Fitting an antibody to a mixed hydrophobic and charged site on a DUF6894 protein

The site on this Caulobacter DUF6894 domain-containing protein set greasy side chains beside a loop rich in charges and prolines. An antibody Fv had to cover the nonpolar surface without stranding those charges away from water. All structures and outcomes here were computed rather than measured, with each effect inferred by comparing predicted interfaces.

Target sequence: MPRFHFEAQGSERFPDPEGVELRNLTAARREAARLAAALVRDYPEVFAEPRSWRMCILDDDGNTLEAQPFDALDLKPNANDD

Starting Fv, numbered sequentially along each chain: VH: QVQLVQSGAEVKKPGSSVKVSCKASGGPISNLVISWVRQAPGQGLEWMGWIYRNRGKTNYAQKFQGRVIITADESSNTAYMELNSLKSEDTAVYYCAKIMLDLSGGRLNYLNNPLDIWGQGTMVTVSS VL: DIVLTQTPLSLPVSLGDQASISCRSSQSLLDSNGNNVLHWYLQKPGQSPKLLIYKNSNRDSGVPDRFSGSGSGTDFTLKISRVEAEDLGVYFCSQTLQNYPVTFGAGTKLELK

Modelled complex:
């Protein structure tokens, strides 16, 4: 399975040197959303302004595949936009 | 981007104390683990201790235990290092630096991580 | 305390040369996850140290790919494939292994011949 790395970027950079093996990019998008939500929940003082933070999905070669603000990461479509 | 800006150079007499400030910008100091490192002229780097992000928990190098006090003030977003009973061998540039945080197992981790952002340094000269 | 021994202490080079700097630890720097807890910094004249490589092989953001770290356990090497003028200064290795005081190597001065 491909390996993906999830780096949080905002007022500072939180890299993910180990990464995690996931089936594909669709699975990586779900993991990015879960991770962002967990970080806001578990470290509210660090991520007090979630829209100022981005979750970056990188491949194992270090290429950035996607980068989305924490408040735009959602596994379920938001009815208000679409 | 987090930035660390330190107070200006100081000249001190032996037996006195110095308190160096380290002001954080780009994020609250309560989110940072701040370390202090010194460098005597023409010499290497010497770790003094650090203060953890929670409630001022500290860890000091044994050489400085009893002489150094590291604190942080959330209202001014500033960390401090106070070194007491100064001697001429305490003449050095004093740096503050933060520990890198990474994502390990879906959690923020500072263990085994480097100092990734450094202040500009504060020269402290101790002379009679 | 974990002692880090750097060699050489002074490394004269010409621009465009390859440079290698060694750091040897008095004990293994492998953590329980198999990571080598050894970092490299560059201190340019008149500046504070700047992180280059962390955990042996990870380049910090913005560090050119001509810098690379290798080794494991107790023996580590920093390589610069083609030295440029902005690479001149003093290089330090450092370890931050859990349950040990942070220590630094004595430094290697990279300077023009």

At the start, heavy-chain CDR-H3 laid Leu101, Leu103 and Leu108 against target Phe14. Heavy-chain Lys98 and Arg53 formed salt bridges with target Glu12 and Glu45, respectively, and light-chain Asp60 paired with target Arg13. This was the first lead, and each variant was built from and compared with the current lead.

Heavy-chain L101F+R107M lowered predicted affinity sharply. In CDR-H3, Leu101 had rested on target Phe14, while Arg107 only grazed target Tyr43. The variant could not be placed reliably, so neither the added ring nor the lost charge could be singled out. The lead was unchanged.

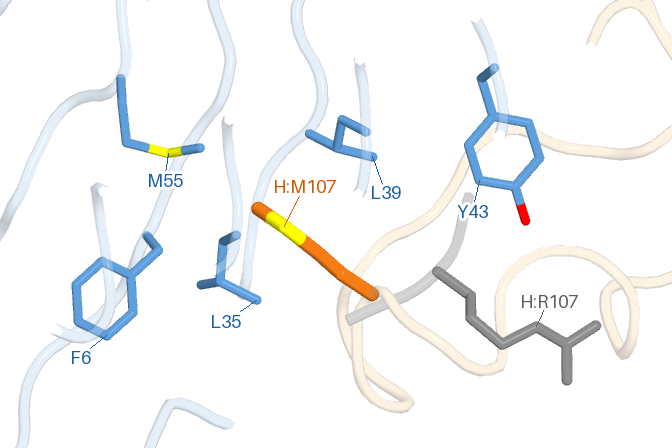
Heavy-chain R107M is shown with target Leu35, Leu39 and Tyr43, with the old side chain gray, the new one orange and target residues blue. These views use one predicted model apiece and draw its polar contacts as dashes; the description keeps to bonds found in a majority of the models.

Heavy-chain G106L+L108S was expected to be a far weaker binder and was dropped. Gly106 had skimmed target Leu35 and Leu39, while Leu108 lay against target Phe14, Leu39, Tyr43, Val46 and Phe47. No dependable binding mode emerged. A small polar serine would plausibly cover that patch poorly, though crowding at 106 could also have contributed.

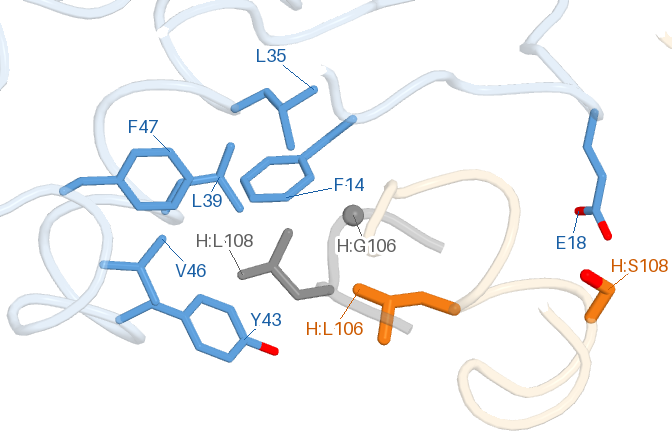
Heavy-chain G106L+L108S, laid onto the earlier design's pose, is shown with target Phe14, Leu35, Leu39 and Tyr43.

With heavy-chain L32W+I99V, predicted affinity was higher. In CDR-H1, Leu32 had hardly reached target Glu12, whereas tryptophan lay against it and made a hydrogen bond, as an indole NH can with a carboxylate. Neither residue at 99 held a steady contact. Heavy-chain Leu103 also reached target Glu7, and the heavy-chain Arg53 salt bridge disappeared. Tryptophan offered the visible explanation, though it was not tested alone. Both edits entered the current lead.

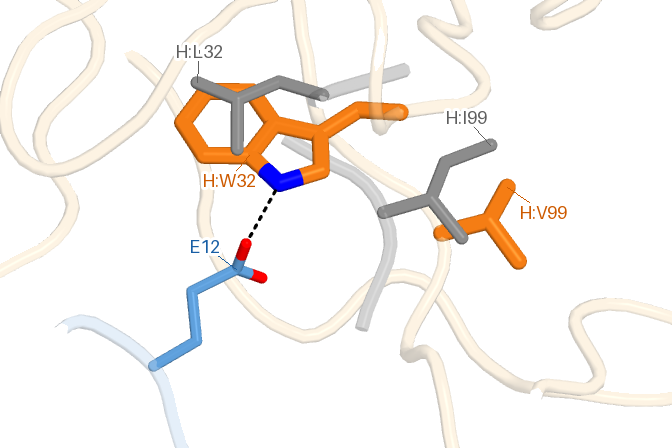
Heavy-chain L32W+I99V is shown with target Glu12.

Heavy-chain M100V+L103V gave lower predicted affinity. Val100 sat more closely on target Pro15 than methionine had, and light-chain Tyr54 gained contact there too. Val103 kept target Phe14 and the backbone hydrogen bond to Pro15, but lost Glu7 and Leu39. The shorter side chain may have lacked the necessary reach, and the pair was discarded.

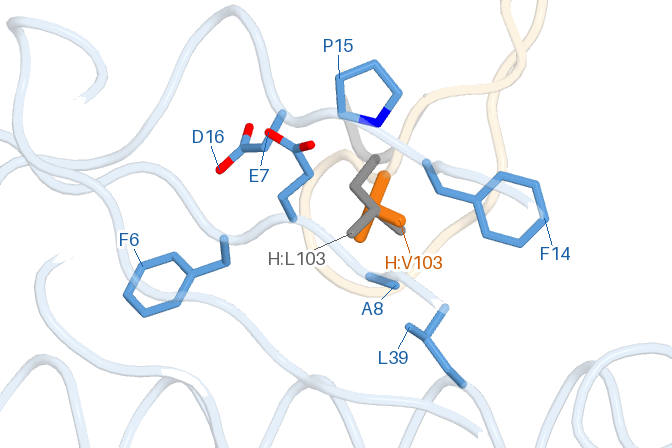
Heavy-chain L103V is shown with target Glu7, Phe14, Pro15 and Leu39.

Predicted affinity fell steeply with heavy-chain D102E+L103W, which was set aside. Asp102 had lain across target Pro15 and Pro17, with Leu103 tucked against target Phe14 and Leu39. Both replacements were larger and might have crowded this stretch, but the modelled complex was too uncertain to show it.

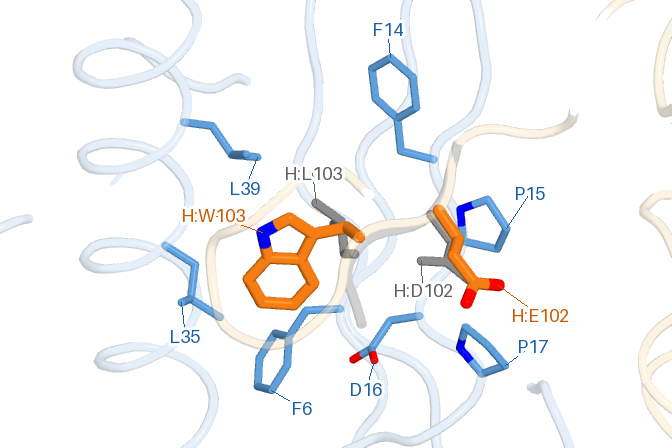
Heavy-chain D102E+L103W is shown with target Phe14, Pro15, Pro17 and Leu39.

Heavy-chain L108V with light-chain Y54D was expected to bind much more weakly. Leu108 had covered target Phe14, Leu39 and Tyr43, and framework Tyr54 had met target Pro17. Aromatic rings suit proline, whereas aspartate would bring charge near an already acidic loop. Either that or the shorter valine could explain why no credible pose was found. The current lead stood.

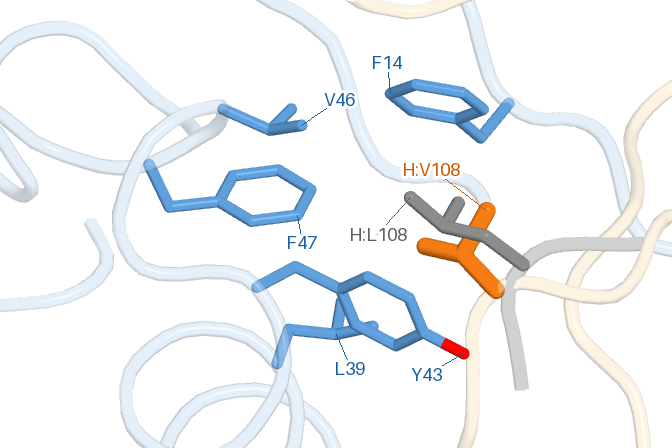
Heavy-chain L108V is shown with target Phe14, Leu39 and Tyr43.

Heavy-chain L101F with light-chain N33K left predicted affinity about the same. Phenylalanine took over leucine's contact with target Phe14, and in CDR-L1, Lys33 turned a marginal contact with target Glu18 into a salt bridge. Such bridges often gain little when exposed to water. The pair was not kept, but it showed that Phe101 could be accommodated.

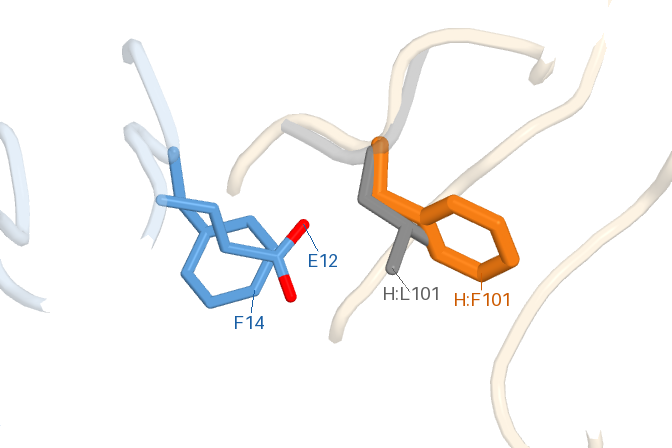
Heavy-chain L101F is shown with target Glu12 and Phe14.

For heavy-chain L103Q+S104G, predicted affinity was far lower. Leu103 had occupied largely nonpolar surroundings, while Ser104 only brushed target Pro17. Glutamine would put an amide among greasy groups, and glycine could loosen the loop. With no trustworthy pose these remained inferences, and neither edit was retained.

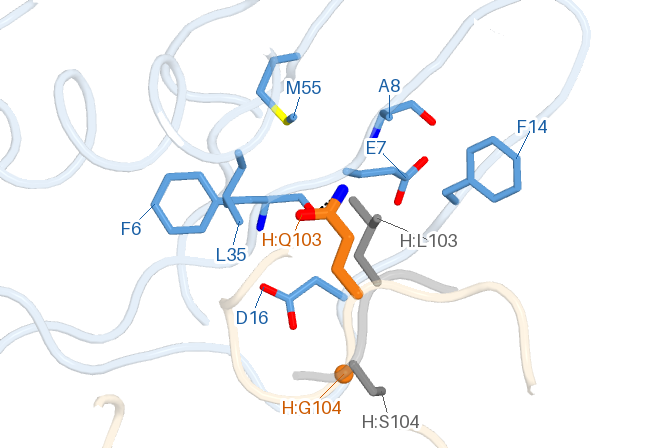
Heavy-chain L103Q+S104G is shown with target Phe6, Glu7, Phe14 and Leu35.

Heavy-chain S104W+L108V was expected to be a much weaker binder and was rejected. It put a bulky ring where serine had skirted target Pro17, and shortened the leucine lying on target Phe14, Leu39 and Tyr43. The binding mode was unresolved. This second loss involving Val108 cast suspicion on it without clearing the tryptophan.

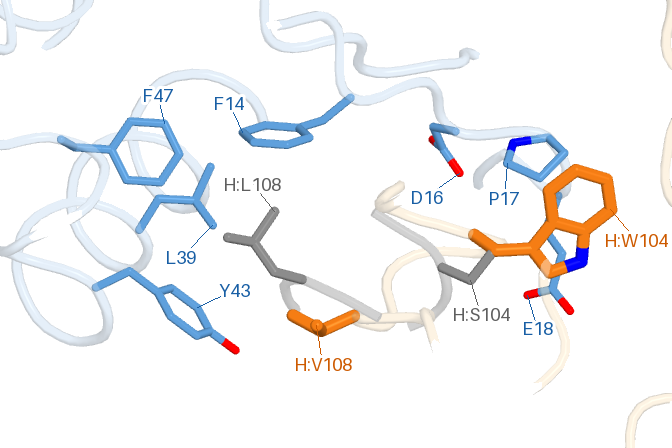
Heavy-chain S104W+L108V, laid onto the earlier design's pose, is shown with target Phe14, Pro17, Leu39 and Tyr43.

Heavy-chain R107V with light-chain N33T brought a large drop in predicted affinity. Arg107 had lightly touched target Asp42 and Tyr43, and valine kept only the latter contact. Thr33 lost asparagine's faint contact with target Glu18. These small changes did not explain so large a loss, and the current lead remained.

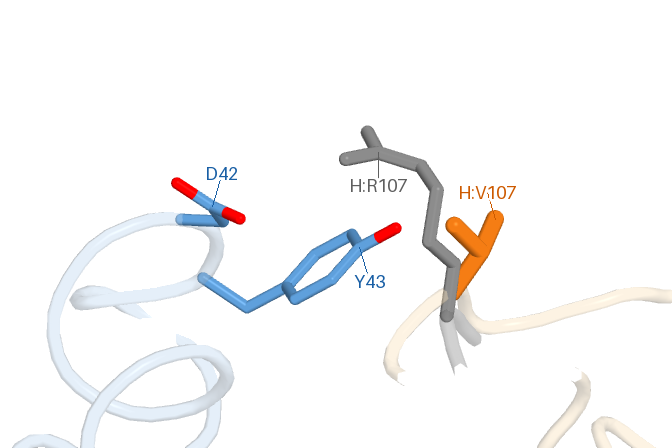
Heavy-chain R107V is shown with target Asp42 and Tyr43.

With heavy-chain W32K+L108W, predicted affinity was again far lower, and the edits were dropped. Lysine could in principle pair with target Glu12, but lacked the flat face that Trp32 had offered it. Tryptophan at 108 may have been too large for leucine's place among target Phe14, Leu39 and Tyr43. No reliable pose was available to separate these possibilities.

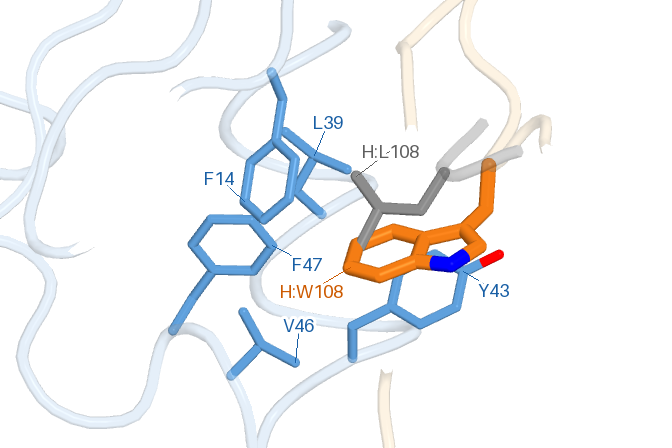
Heavy-chain L108W is shown with target Phe14, Leu39 and Tyr43.

Heavy-chain L101F+D102T was expected to be a stronger binder. The new side chains kept the old partners, target Phe14 for 101 and target Pro15 and Pro17 for 102. Around them, heavy-chain Met100 settled onto target Pro15, and heavy-chain Leu103 exchanged target Glu7 for Phe6 and Met55, although heavy-chain Trp32 lay less closely on target Glu12. Neutral threonine plausibly suited the prolines and neighbouring acids better than aspartate. Phe101 had brought no net gain in another pairing, which hinted at threonine without isolating it. This became the current lead.

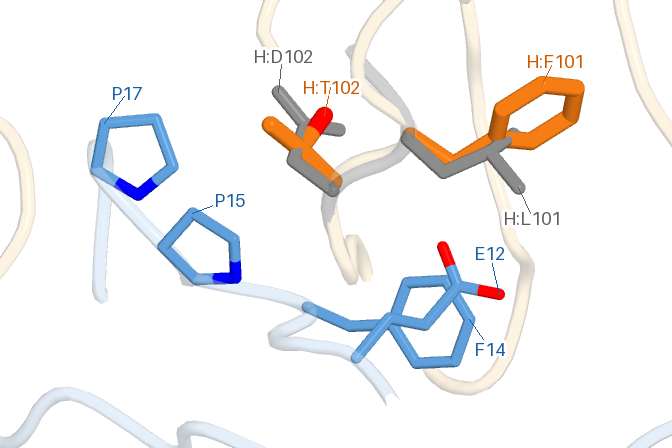
Heavy-chain L101F+D102T is shown with target Glu12, Phe14, Pro15 and Pro17.

Heavy-chain D116E with light-chain V37A raised predicted affinity. Neither original residue, in CDR-H3 and CDR-L1 respectively, had held a steady target contact, and Ala37 made none. The longer Glu116 just reached target Arg13, a complementary charge, but formed no salt bridge. The contacts did little to explain the gain. Both edits were carried forward.

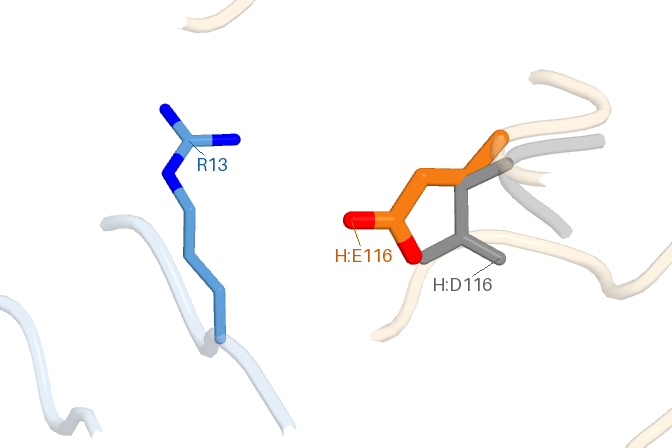
Heavy-chain D116E is shown with target Arg13.

Predicted affinity was lower for heavy-chain N31Y+L103V, which was not adopted. In CDR-H1, tyrosine traded asparagine's hydrogen bond to the target Glu45 backbone for contact with target Tyr43, Glu45 and Val46. Val103 kept its backbone bond and target Leu39, but met Phe14 and Asp16 in place of Phe6 and Met55. Heavy-chain Leu108 also lost target Phe47. As before, valine seemed short of reach, though the tyrosine could share responsibility.

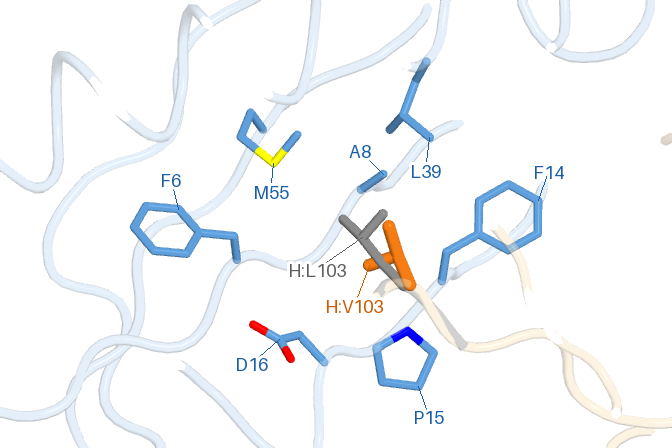
Heavy-chain L103V is shown with target Phe6, Phe14, Leu39 and Met55.

Heavy-chain K98H with light-chain Y54M was expected to be a weaker binder. At the base of CDR-H3, the shorter, mostly neutral histidine lost lysine's salt bridge to target Glu12, and heavy-chain Trp32 lost its hydrogen bond to the same residue. Met54 preserved tyrosine's contact with target Pro17, joined there by light-chain Asn58. Weakened pairing with Glu12 seemed the likelier cause, and the current lead was retained.

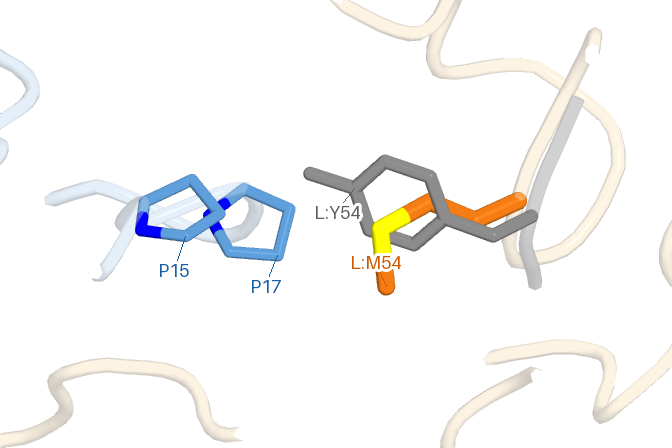
Light-chain Y54M is shown with target Pro15 and Pro17.

Heavy-chain G106A+R107T made no clear difference to predicted affinity and was not kept. Ala106 skimmed target Leu35, Ala38, Leu39 and Tyr43 as glycine had, and Thr107 still grazed Tyr43. Heavy-chain Leu108 gained target Val46, while heavy-chain Leu103 lost target Phe6 and Met55. Arginine was thus replaceable here, so lost charge alone was a poor explanation for the earlier setbacks involving 107.

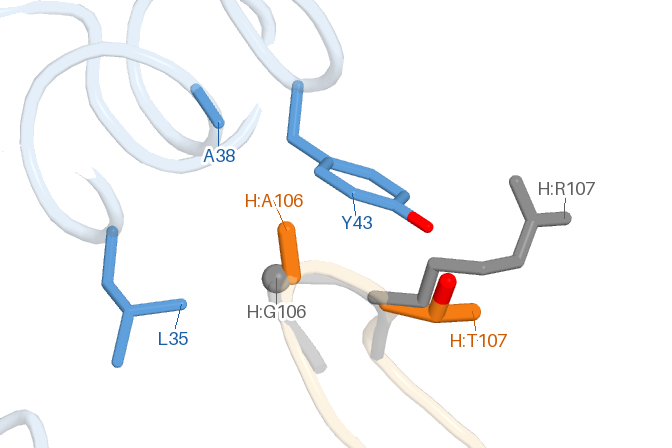
Heavy-chain G106A+R107T is shown with target Leu35, Ala38 and Tyr43.

The best design overall carried heavy-chain L32W+I99V+L101F+D102T+D116E and light-chain V37A. It was expected to be a far stronger binder than the starting Fv, and its interface was predicted with confidence.

Final sequence: VH: QVQLVQSGAEVKKPGSSVKVSCKASGGPISNWVISWVRQAPGQGLEWMGWIYRNRGKTNYAQKFQGRVIITADESSNTAYMELNSLKSEDTAVYYCAKVMFTLSGGRLNYLNNPLEIWGQGTMVTVSS VL: DIVLTQTPLSLPVSLGDQASISCRSSQSLLDSNGNNALHWYLQKPGQSPKLLIYKNSNRDSGVPDRFSGSGSGTDFTLKISRVEAEDLGVYFCSQTLQNYPVTFGAGTKLELK

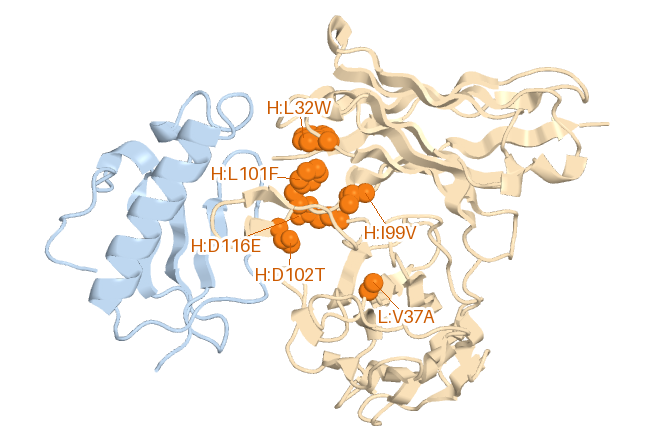
The whole final complex is shown with the target pale blue, the binder pale orange and side chains that differ from the start as orange spheres.

For this target, the predictions favored a hydrophobic CDR-H3 flanked by polar partners. Heavy-chain Leu103 reached target Phe6, Leu39 and Met55, while heavy-chain Leu108 covered target Phe14, Leu39, Tyr43 and Phe47. Both also made hydrogen bonds through their backbones, to target Pro15 and Tyr43 respectively. Every variant replacing either leucine lost predicted affinity, although each carried a second edit. Between them, the best design placed heavy-chain Phe101 on target Phe14 and small, neutral heavy-chain Thr102 on target Pro15 and Pro17.

Around that core, the predictions favored a long cation at heavy-chain 98 and a hydrogen-bonding aromatic at heavy-chain 32, both facing target Glu12. The best design also kept light-chain Asp60 paired with target Arg13, light-chain Tyr54 against target Pro17, and hydrogen bonds from heavy-chain Asn31 and light-chain Asn35 to the target Glu45 backbone and Glu18. The modelled outcomes argued against shorter, bulkier or polar replacements for the two leucines and against giving up the Glu12 salt bridge, and they counselled caution with large side chains at heavy-chain 104 and 106.